# Nanobody design against the chaperone DnaK

The target is the molecular chaperone DnaK from Pelagibaculum spongiae.

Target sequence: MLGIRYKKLRWWLQIMASNQLIQDTLDSLREQLQAELVQGNDSAAAVELDQNKVGRLSRMDAMQQQAMQQARLRSIQKRLSDIHRAEEALQHDEYGLCEECGEAISKQRMQVRPESVLCIGCAEKMEH

Starting nanobody, numbered sequentially along the chain: QVQLVESGGGLVQAGDSLTLSCAASGRTSSLATMGWFRQHPGKEREFVASILVNTGKTYYADSVKGRFTISRDDVKNMVYLQMNSLKPEDTAVYYCAAPDQLPVFLEEEFFQYWGQGTQVTVSS

Computed backbone of the complex, before any changes:
């Protein structure tokens, strides 16, 4: 019992000591994603114009490309929303804890997706 | 795809200053962070300092705060470690390193690109 509590406390202390690095990383990621969002909106508009100029078979290819572009834009927008949630968690000393189950999110997951607010188990459950 | 090369190591006396350099080449435009680790004899590599490329913000291990300064030349893709007030305890092989993504943790396992290392020896 005490050993488990100590491991959680030590993990939290490590996270708290890194608050400035984490905030700076989230800021950099937000800036990157915002630039990608602006670029993506321009590309989506260009695909729509091409669709209006082409025949039926070429229109199907253009619609597939537009769908892929829209999915990418939705992914970017979701990541931007998650950054805001991660920042709220950081301000309340809850960064790195799953919003659903309260368990620590793995270091590997946080390193790949600093904006993560759900552990992989809860994230998979939410997708279904 | 990124190569890192350190230089500037050597033998110095306690209290001296020394500047290490790291030259980055290859796909350097994708590097978000560059930093320094060191390895004492018989020990694992430990974090020393890092700098975020886009903001210039710096981070230091407690053991070097106030004595070491990391800086970057954006045009040359060079990173420097100015080491002042050197102690025998600073004797180590110093490595330039970079992650392939934005860092959350400053631990060796999350850095993918490494230089060959440069020896710094501080004698009393």
């Amino acid at each position: 019992m005490l050993g488990i509590r100590y491991k959680k406390l030590r993990w939290w202390l490590q996270i708290m000591a890194s608050n400035q690095l984490i905030q700076d990383t989230l800021d950099s990621l937000r800036e990157q994603l915002q630039a990608e969002l602006v670029q993506g909106n321009d590309s989506a508009a260009a695909v729509e114009l091409d669709q209006n100029k082409v025949g039926r078979l070429s229109r199907m290819d253009a619609m597939q490309q537009q769908a892929m572009q829209q999915a990418r834009l939705r992914s970017i927008q979701k990541r931007l929303s998650d950054i805001h949630r991660a920042e709220e968690a950081l301000q309340h000393d809850e960064y790195g804890l799953c919003e659903e189950c309260g368990e620590a999110i793995s270091k590997q997951r946080m390193q790949v997706r600093p904006e993560s607010v759900l552990c992989i188990g809860c994230a998979e459950k939410m997708e279904h | 795809q990124v190569q890192l090369v350190e230089s500037g190591g050597g033998l110095v006396q306690a209290g001296d200053s020394l500047t290490l350099s790291c030259a980055a080449s290859g796909r350097t435009s994708s590097l978000a962070t560059m930093g320094w680790f060191r390895q004492h004899p018989g020990k694992e590599r430990e974090f020393v300092a890092s700098i975020l490329v886009n903001t210039g913000k710096t981070y230091y291990a407690d053991s070097v705060k106030g004595r070491f300064t990391i800086s970057r030349d954006d045009v040359k893709n060079m990173v420097y470690l100015q080491m002042n007030s050197l102690k025998p305890e600073d004797t180590a092989v110093y490595y330039c390193a970079a992650p392939d993504q934005l860092p959350v943790f400053l631990e060796e396992e999350f850095f993918q690109y490494w230089g060959q290392g440069t020896q710094v020896t501080v004698s009393s």

All structures and outcomes here are computed, and no affinity has been measured.

## The CDR3 loop and CDR2 hydrogen bonds

The first variant is Thr55Ile + Pro103Val + Phe105Tyr + Leu106Gly. In the starting design, our baseline, Thr55 has no stable contact and the Pro103 backbone hydrogen-bonds to target Thr25. Phe105 lies against target Ile15, Lys107 and Met110, and Leu106 against target Leu21. The variant underperforms in silico and cannot be placed reliably. Losing proline's rigidity and leucine's side chain may loosen CDR3.

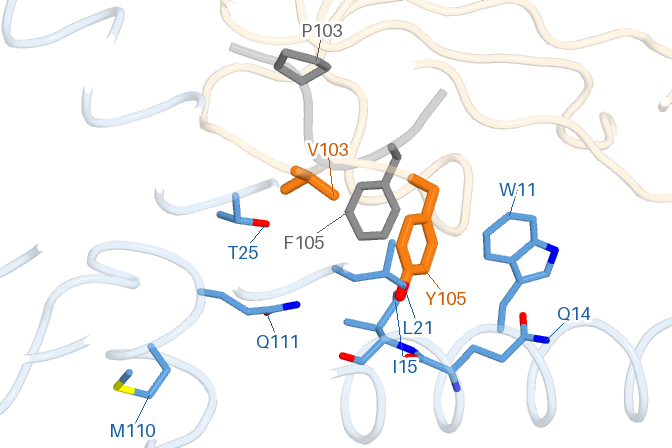
Phe105Tyr and Pro103Val near target Ile15, Thr25 and Met110, with old side chains gray, new ones orange and target residues blue. In every panel, a dashed line is a polar contact in that particular model; a bond that most other predictions lack is treated as absent in the text.

Next comes Asn54Asp + Gln101Ser + Phe105Arg + Phe110Gln. Asn54 hydrogen-bonds to target Ser28, Gln101 grazes target Gln111 and Val112, and both phenylalanines touch target Lys107. The combination is predicted to weaken binding, and its position is uncertain. Aromatic rings can cover a lysine's hydrocarbon stem, whereas an arginine may repel its charged tip.

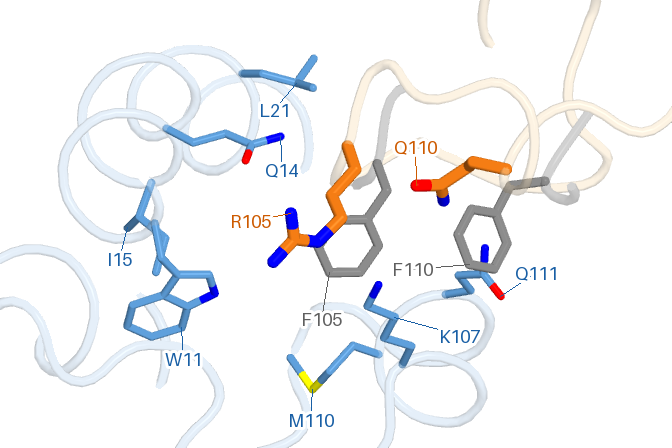
Phe105Arg and Phe110Gln beside target Lys107, Met110 and Gln111.

Asn54Leu + Tyr59Phe alters the partner of target Ser28 along with Tyr59, which rests on target Gln20 and Leu21 and hydrogen-bonds to target Asp24. The modelled interface deteriorates, with no dependable binding mode. Neither new side chain can form the original hydrogen bonds, though we cannot tell which loss matters.

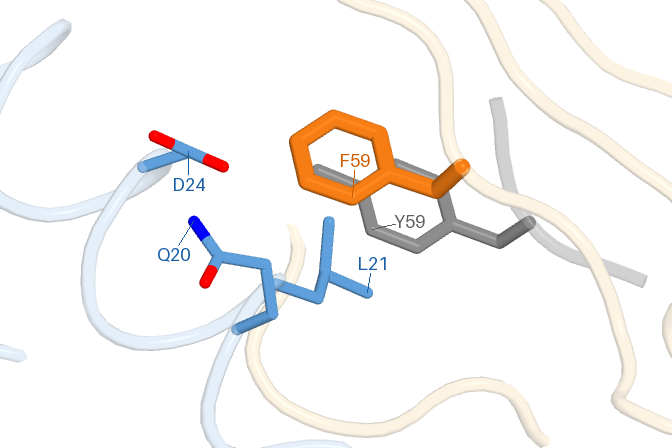
Tyr59Phe near target Gln20, Leu21 and Asp24.

In Leu106Ile + Phe110Ala, the leucine being replaced meets target Leu21, and the phenylalanine covers target Lys107 and Gln111. The pair is computed to be unfavorable and leaves the docking unresolved. Alanine probably cannot fill the ring's space, and isoleucine's earlier branch may fit differently.

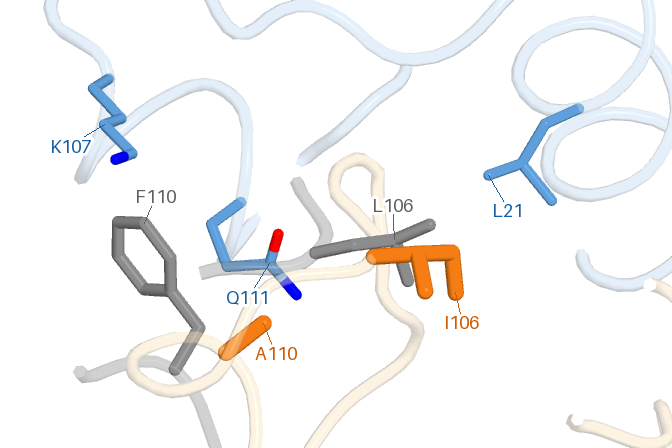
Leu106Ile and Phe110Ala with target Leu21, Lys107 and Gln111.

Tyr59Asn + Phe110Lys exchanges the rings at target Asp24 and Lys107 for polar side chains. It underperforms the baseline in silico, without a trustworthy placement. Asparagine may be too short to reach Asp24, and the new lysine would face a like charge.

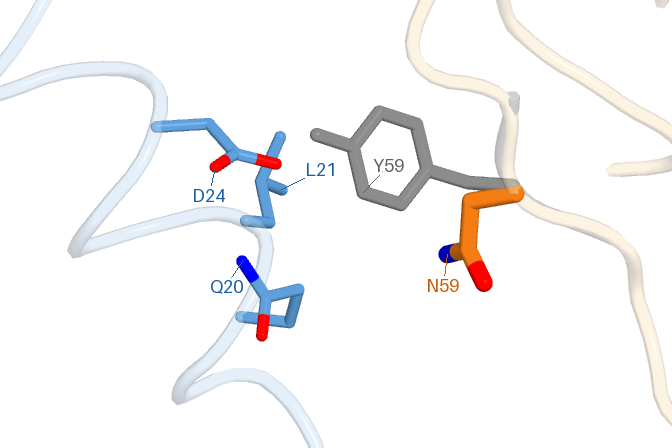
Tyr59Asn, laid onto the earlier design's pose, near target Gln20, Leu21 and Asp24.

Now consider Leu52Asn + Pro103Asn + Val104Asn + Phe105Met. Leu52 leans on target Asp24. Val104 touches target Pro114 and makes a backbone hydrogen bond to target Gln111, while its neighbors reach target Thr25 and Lys107. Predicted binding weakens sharply, and no clear arrangement emerges. The asparagines plausibly put polar groups where hydrocarbon was sheltered, a costly exchange unless they find hydrogen-bond partners.

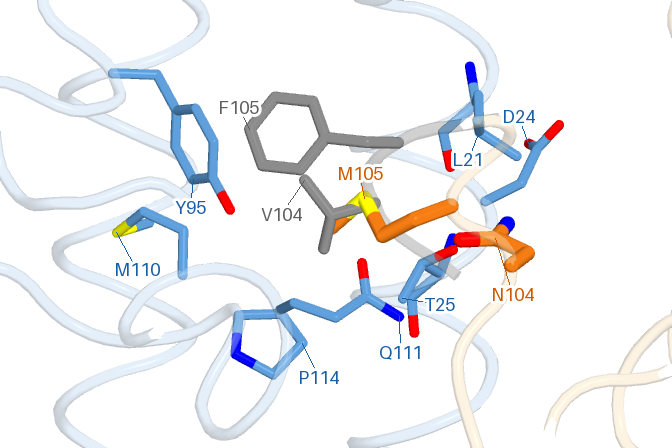
Val104Asn and Phe105Met, laid onto the earlier design's pose, near target Met110, Gln111 and Pro114.

Thr55Pro + Tyr59Ser + Leu102Pro + Pro103Val changes noncontacting Thr55 and the partners of target Asp24 and Thr25. Among these, Leu102 lies along target Thr25 and Ser28, with a backbone hydrogen bond to target Gln111. The result is computed to be unfavorable, and the geometry is unreliable. Proline lacks a backbone NH and restricts the chain, so shifting it along CDR3 could distort the loop.

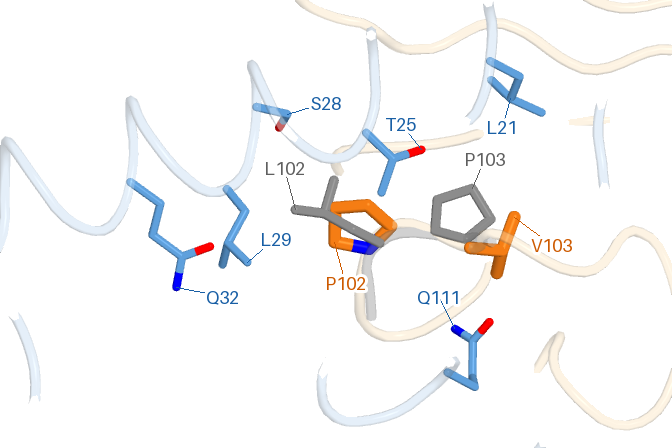
Leu102Pro and Pro103Val near target Thr25, Ser28 and Gln111.

## Around target Asp24 and Gln111

Thr55Val + Tyr59Glu again changes the noncontacting threonine and the tyrosine bonded to target Asp24. The modelled interface deteriorates and has no well-defined orientation. Glutamate could repel Asp24, but Phe, Asn and Ser at position 59 also appear in unfavorable variants. The broader inference is that tyrosine's ring and hydroxyl are useful together.

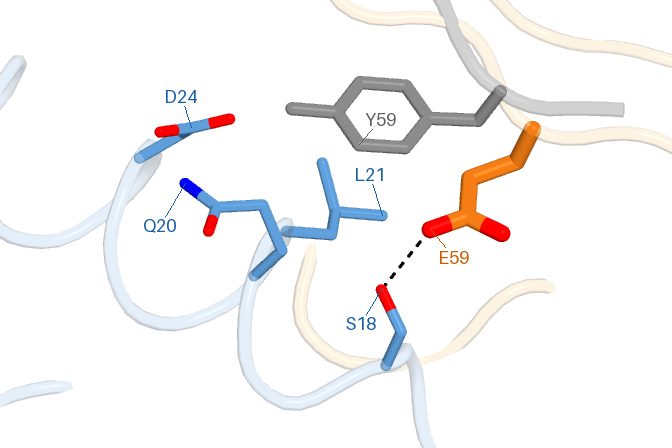
Tyr59Glu near target Gln20, Leu21 and Asp24.

Leu52Phe + Gln101Arg enlarges the residue against target Asp24 and the one skimming target Gln111 and Val112. This variant outperforms the baseline in silico by a wide margin and replaces it. Phe52 spans target Leu21, Asp24 and Thr25, and Arg101 settles against Gln111 and Val112, although binder Leu102 loses its backbone bond to Gln111. Both larger side chains seem to fill available space, and the credit cannot be divided between them.

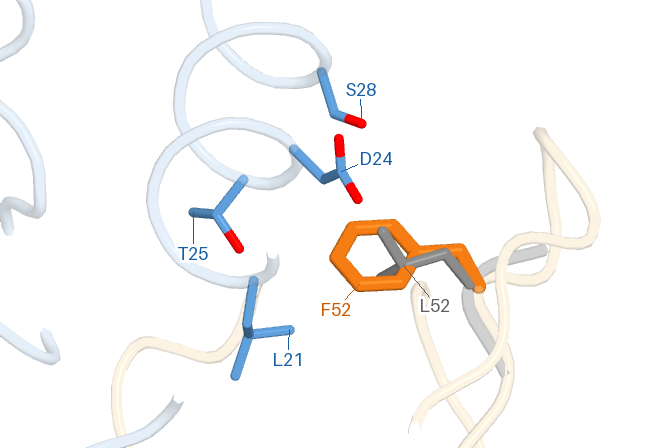
Leu52Phe against target Leu21, Asp24, Thr25 and Ser28.

## CDR1 and the rim of the interface

Ser30Ile + Asp100Pro changes two residues with no lasting target contact. The pair is computed to be strongly unfavorable. Neither new residue engages the target. Binder Phe52 and Asn54 gain contact with target Ser28, and Tyr59 bonds to the target Gln20 backbone, while Arg101 loses its packing against target Gln111. These shifts do not readily explain so large a decline.

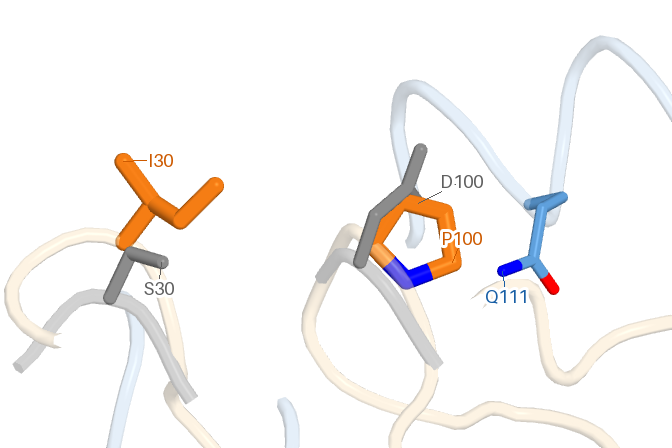
Asp100Pro and Ser30Ile, with target Gln111.

Ala32Gln + Thr33Val + Asp100Pro + Glu108Ala also starts from residues without stable contacts. It is predicted to strengthen binding, and all four substitutions enter the baseline. Binder Gln32 hydrogen-bonds to the target's own Gln32, while the other three still have no steady partner. Binder Val104 gains target Ile22, Tyr59 bonds to the backbones of target Gln20 and Leu21, and Arg101 loosens from target Gln111. The long glutamine may help by bridging a gap that alanine cannot.

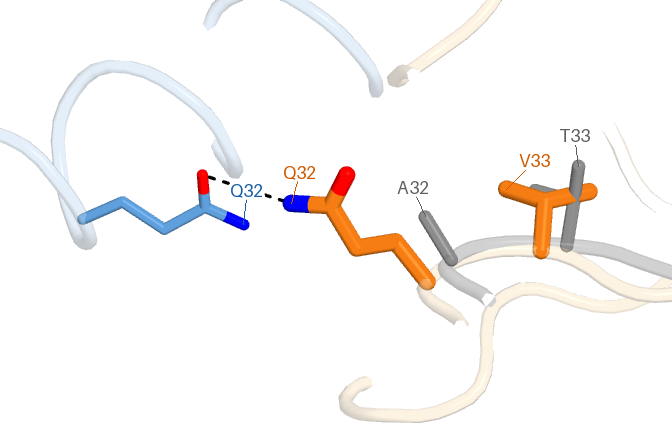
Ala32Gln and Thr33Val near target Gln32.

In Ser30Ile + Val53Thr + Pro99Ser + Gln112Asp, none of the original residues holds a target contact. The modelled interface improves, making this the baseline. The replacements make no stable contacts either. Binder Leu102 regains its backbone bond to target Gln111, while Tyr59 gives up its backbone partners and its packing on target Gln20. The benefit may come indirectly through loop shape. Notice that Ile30 and Pro100, strongly unfavorable in silico when introduced together, now coexist in an improved design: context matters.

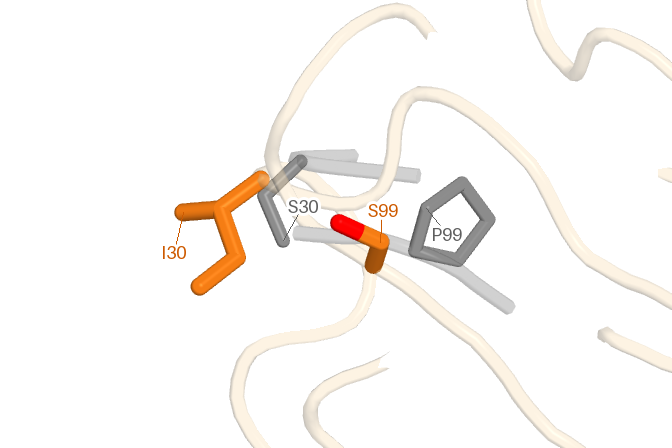
Ser30Ile and Pro99Ser, with no target residue close enough to be drawn.

## The contacts across all three loops

Phe52Trp + Arg101Ile + Phe105Trp + Leu106Phe acts on established contacts. Phe52 covers target Leu21, Asp24 and Thr25, Arg101 meets Val112, and Leu106 meets Leu21. Phe105 now touches target Lys107 and bonds through its backbone to target Gln111. The variant underperforms in silico. Trp52 keeps the same partners, Trp105 adds target Ala17 and Met110, and Phe106 adds target Ser18, but Ile101 only brushes Gln111. The bond between the glutamines at position 32 disappears, as does binder Leu102's packing on target Thr25 and Ser28. Extra bulk may win local contacts while displacing others.

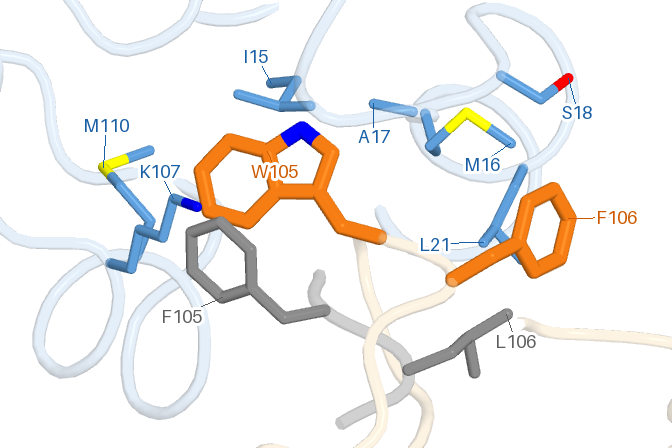
Phe105Trp and Leu106Phe near target Ala17, Ser18, Leu21, Lys107 and Met110.

Gln32Ala + Thr53Val + Arg101Gln + Ala108Glu restores four starting residues. Of those being replaced, Gln32 bonds to target Gln32 and Arg101 touches target Val112, and the others have no steady partner. The reversion is predicted to weaken binding. Ala32 loses the bond and Gln101 merely grazes target Gln111, though Tyr59 gains packing against target Asp24. This supports a role for long side chains at 32 and 101 without isolating either.

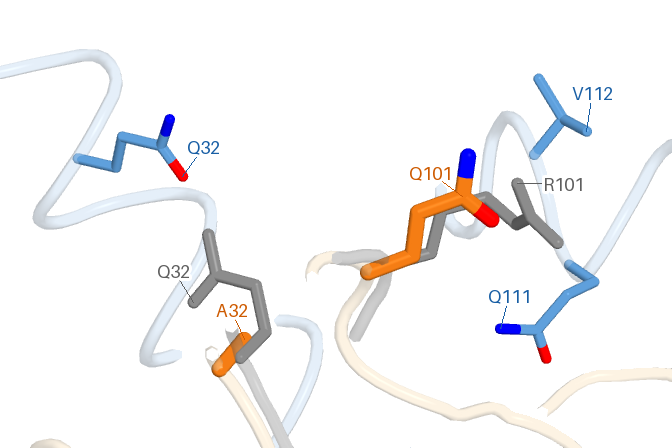
Arg101Gln and Gln32Ala near target Gln32, Gln111 and Val112.

Next is Thr55Leu + Lys57Ala + Arg101Leu + Leu102Lys. Thr55 skims target Ser28, Lys57 forms a salt bridge with target Asp24, Arg101 meets target Val112, and Leu102 lies across target Thr25, Ser28 and Leu29. The modelled interface deteriorates markedly. Ala57 cannot make the salt bridge, Leu55 has no stable contact, and Leu101 hardly reaches the target. Lys102 gains a hydrogen bond to Ser28 but loses Leu29. Binder Val104 trades target Pro114 for Thr25 and Met110, and the Gln32 and Phe105 hydrogen bonds vanish. The new polar contact probably cannot repay the lost charge pairing and packing.

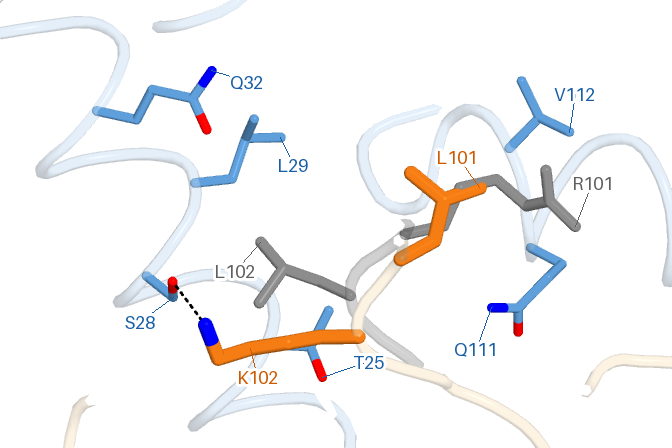
Leu102Lys and Arg101Leu near target Thr25, Ser28, Leu29, Gln111 and Val112.

Phe52Lys + Thr55Leu + Tyr59Lys + Arg101Ser replaces both rings beside target Leu21 and Asp24, plus the residues near target Ser28 and Val112. It underperforms severely in silico and has no credible placement. Lysines might seem suited to Asp24, but binder Lys57 already pairs with it, and flexible charged chains are probably poor covers for Leu21.

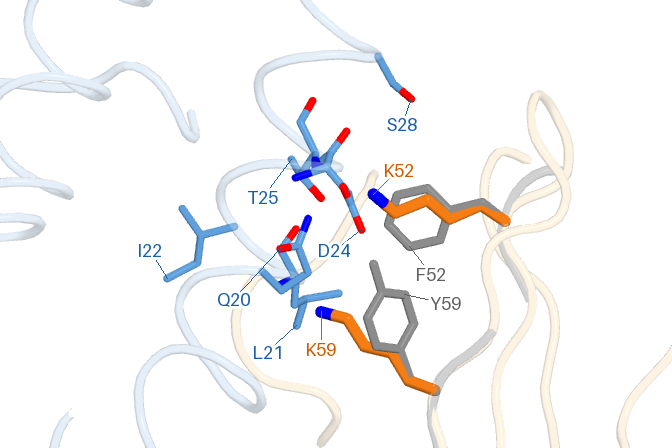
Phe52Lys and Tyr59Lys, laid onto the earlier design's pose, near target Leu21, Asp24 and Thr25.

Gln32Thr + Phe52Trp + Phe105Gln + Phe110Ser changes the partner of target Gln32, the ring over target Leu21, Asp24 and Thr25, and both rings at target Lys107. Predicted binding is much weaker. Thr32 makes no stable contact, Trp52 trades Leu21 for target Ser28, and Gln105 and Ser110 make only glancing contact. Binder Glu109 gains a salt bridge to Lys107, but Leu102 and Val104 lose their backbone bonds to target Gln111. The phenylalanines may therefore help hold CDR3 in position for those bonds.

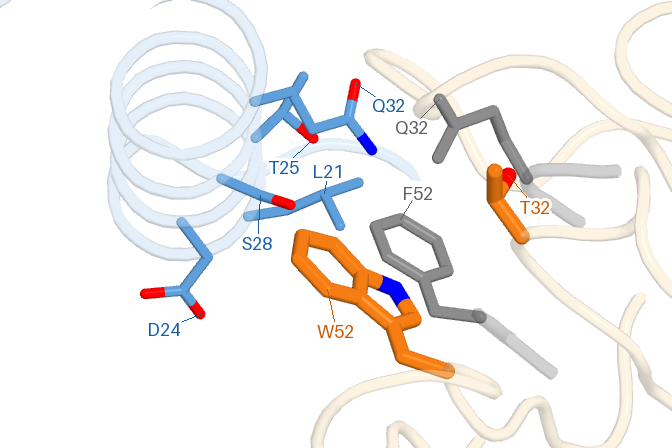
Phe52Trp and Gln32Thr near target Leu21, Asp24, Thr25, Ser28 and Gln32.

Phe52Thr + Tyr59Trp + Phe105Tyr + Leu106Met changes three residues touching target Leu21, including the tyrosine bonded to target Asp24, and a ring at target Lys107. The set is computed to be highly unfavorable. Thr52 loses stable contact, and Trp59 keeps Leu21 but not the Asp24 bond. Tyr105 and Met106 still meet Lys107 and Leu21, respectively. Binder Gln32 loses its bond, and Leu102 slips from target Ser28 and Leu29. A weakened CDR2 grip may unsettle the neighboring loops.

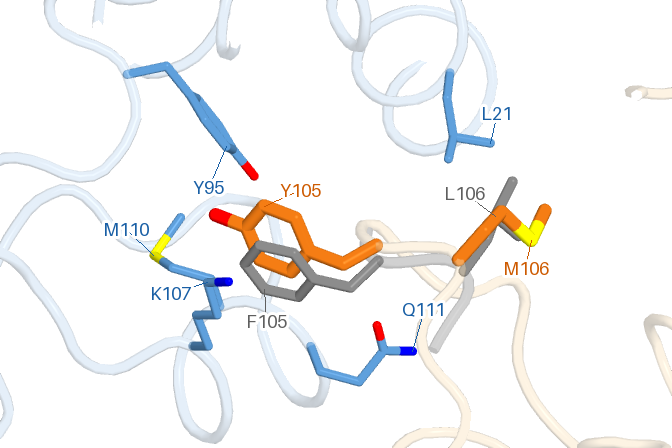
Phe105Tyr and Leu106Met near target Leu21, Lys107, Met110 and Gln111.

## The whole interface

The best design carries Ser30Ile + Ala32Gln + Thr33Val + Leu52Phe + Val53Thr + Pro99Ser + Asp100Pro + Gln101Arg + Glu108Ala + Gln112Asp. It far outperforms the starting nanobody in silico, although its predicted interface is only moderately confident.

Final sequence: QVQLVESGGGLVQAGDSLTLSCAASGRTSILQVMGWFRQHPGKEREFVASIFTNTGKTYYADSVKGRFTISRDDVKNMVYLQMNSLKPEDTAVYYCAASPRLPVFLEAEFFDYWGQGTQVTVSS

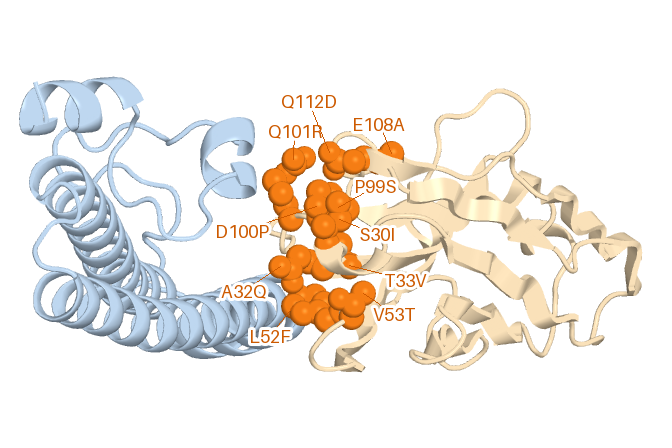
The final complex, with the target pale blue, the binder pale orange and side chains that differ from the start as orange spheres.

Because substitutions always came in groups, preferences at single positions remain inferences. Along the target helix from Leu21 to Gln32, the predictions favor nonpolar cover with well-placed polar partners. Binder Phe52 supplies a broad ring, Leu102 and Leu106 add aliphatic packing, and the Pro103 backbone bonds to target Thr25. Target Asp24 is met by the charge of Lys57 and the hydroxyl of Tyr59, and target Gln32 by a binder glutamine long enough to reach it.

From target Lys107 to Pro114, the predictions favor binder Phe105 and Phe110 against Lys107, with Glu107 providing the opposite charge. They also favor a long Arg101 against target Val112, a compact nonpolar Val104 at target Ile22 and Pro114, and a CDR3 backbone shaped to hydrogen-bond with target Gln111.

They disfavor combinations that replace Tyr59, shorten Lys57, move the proline from position 103, or put small or polar residues in place of the contacting phenylalanines. Variants that enlarge those rings to tryptophan also fare worse in silico, so the preferred side chain appears to be one that fills its space while leaving neighboring contacts intact.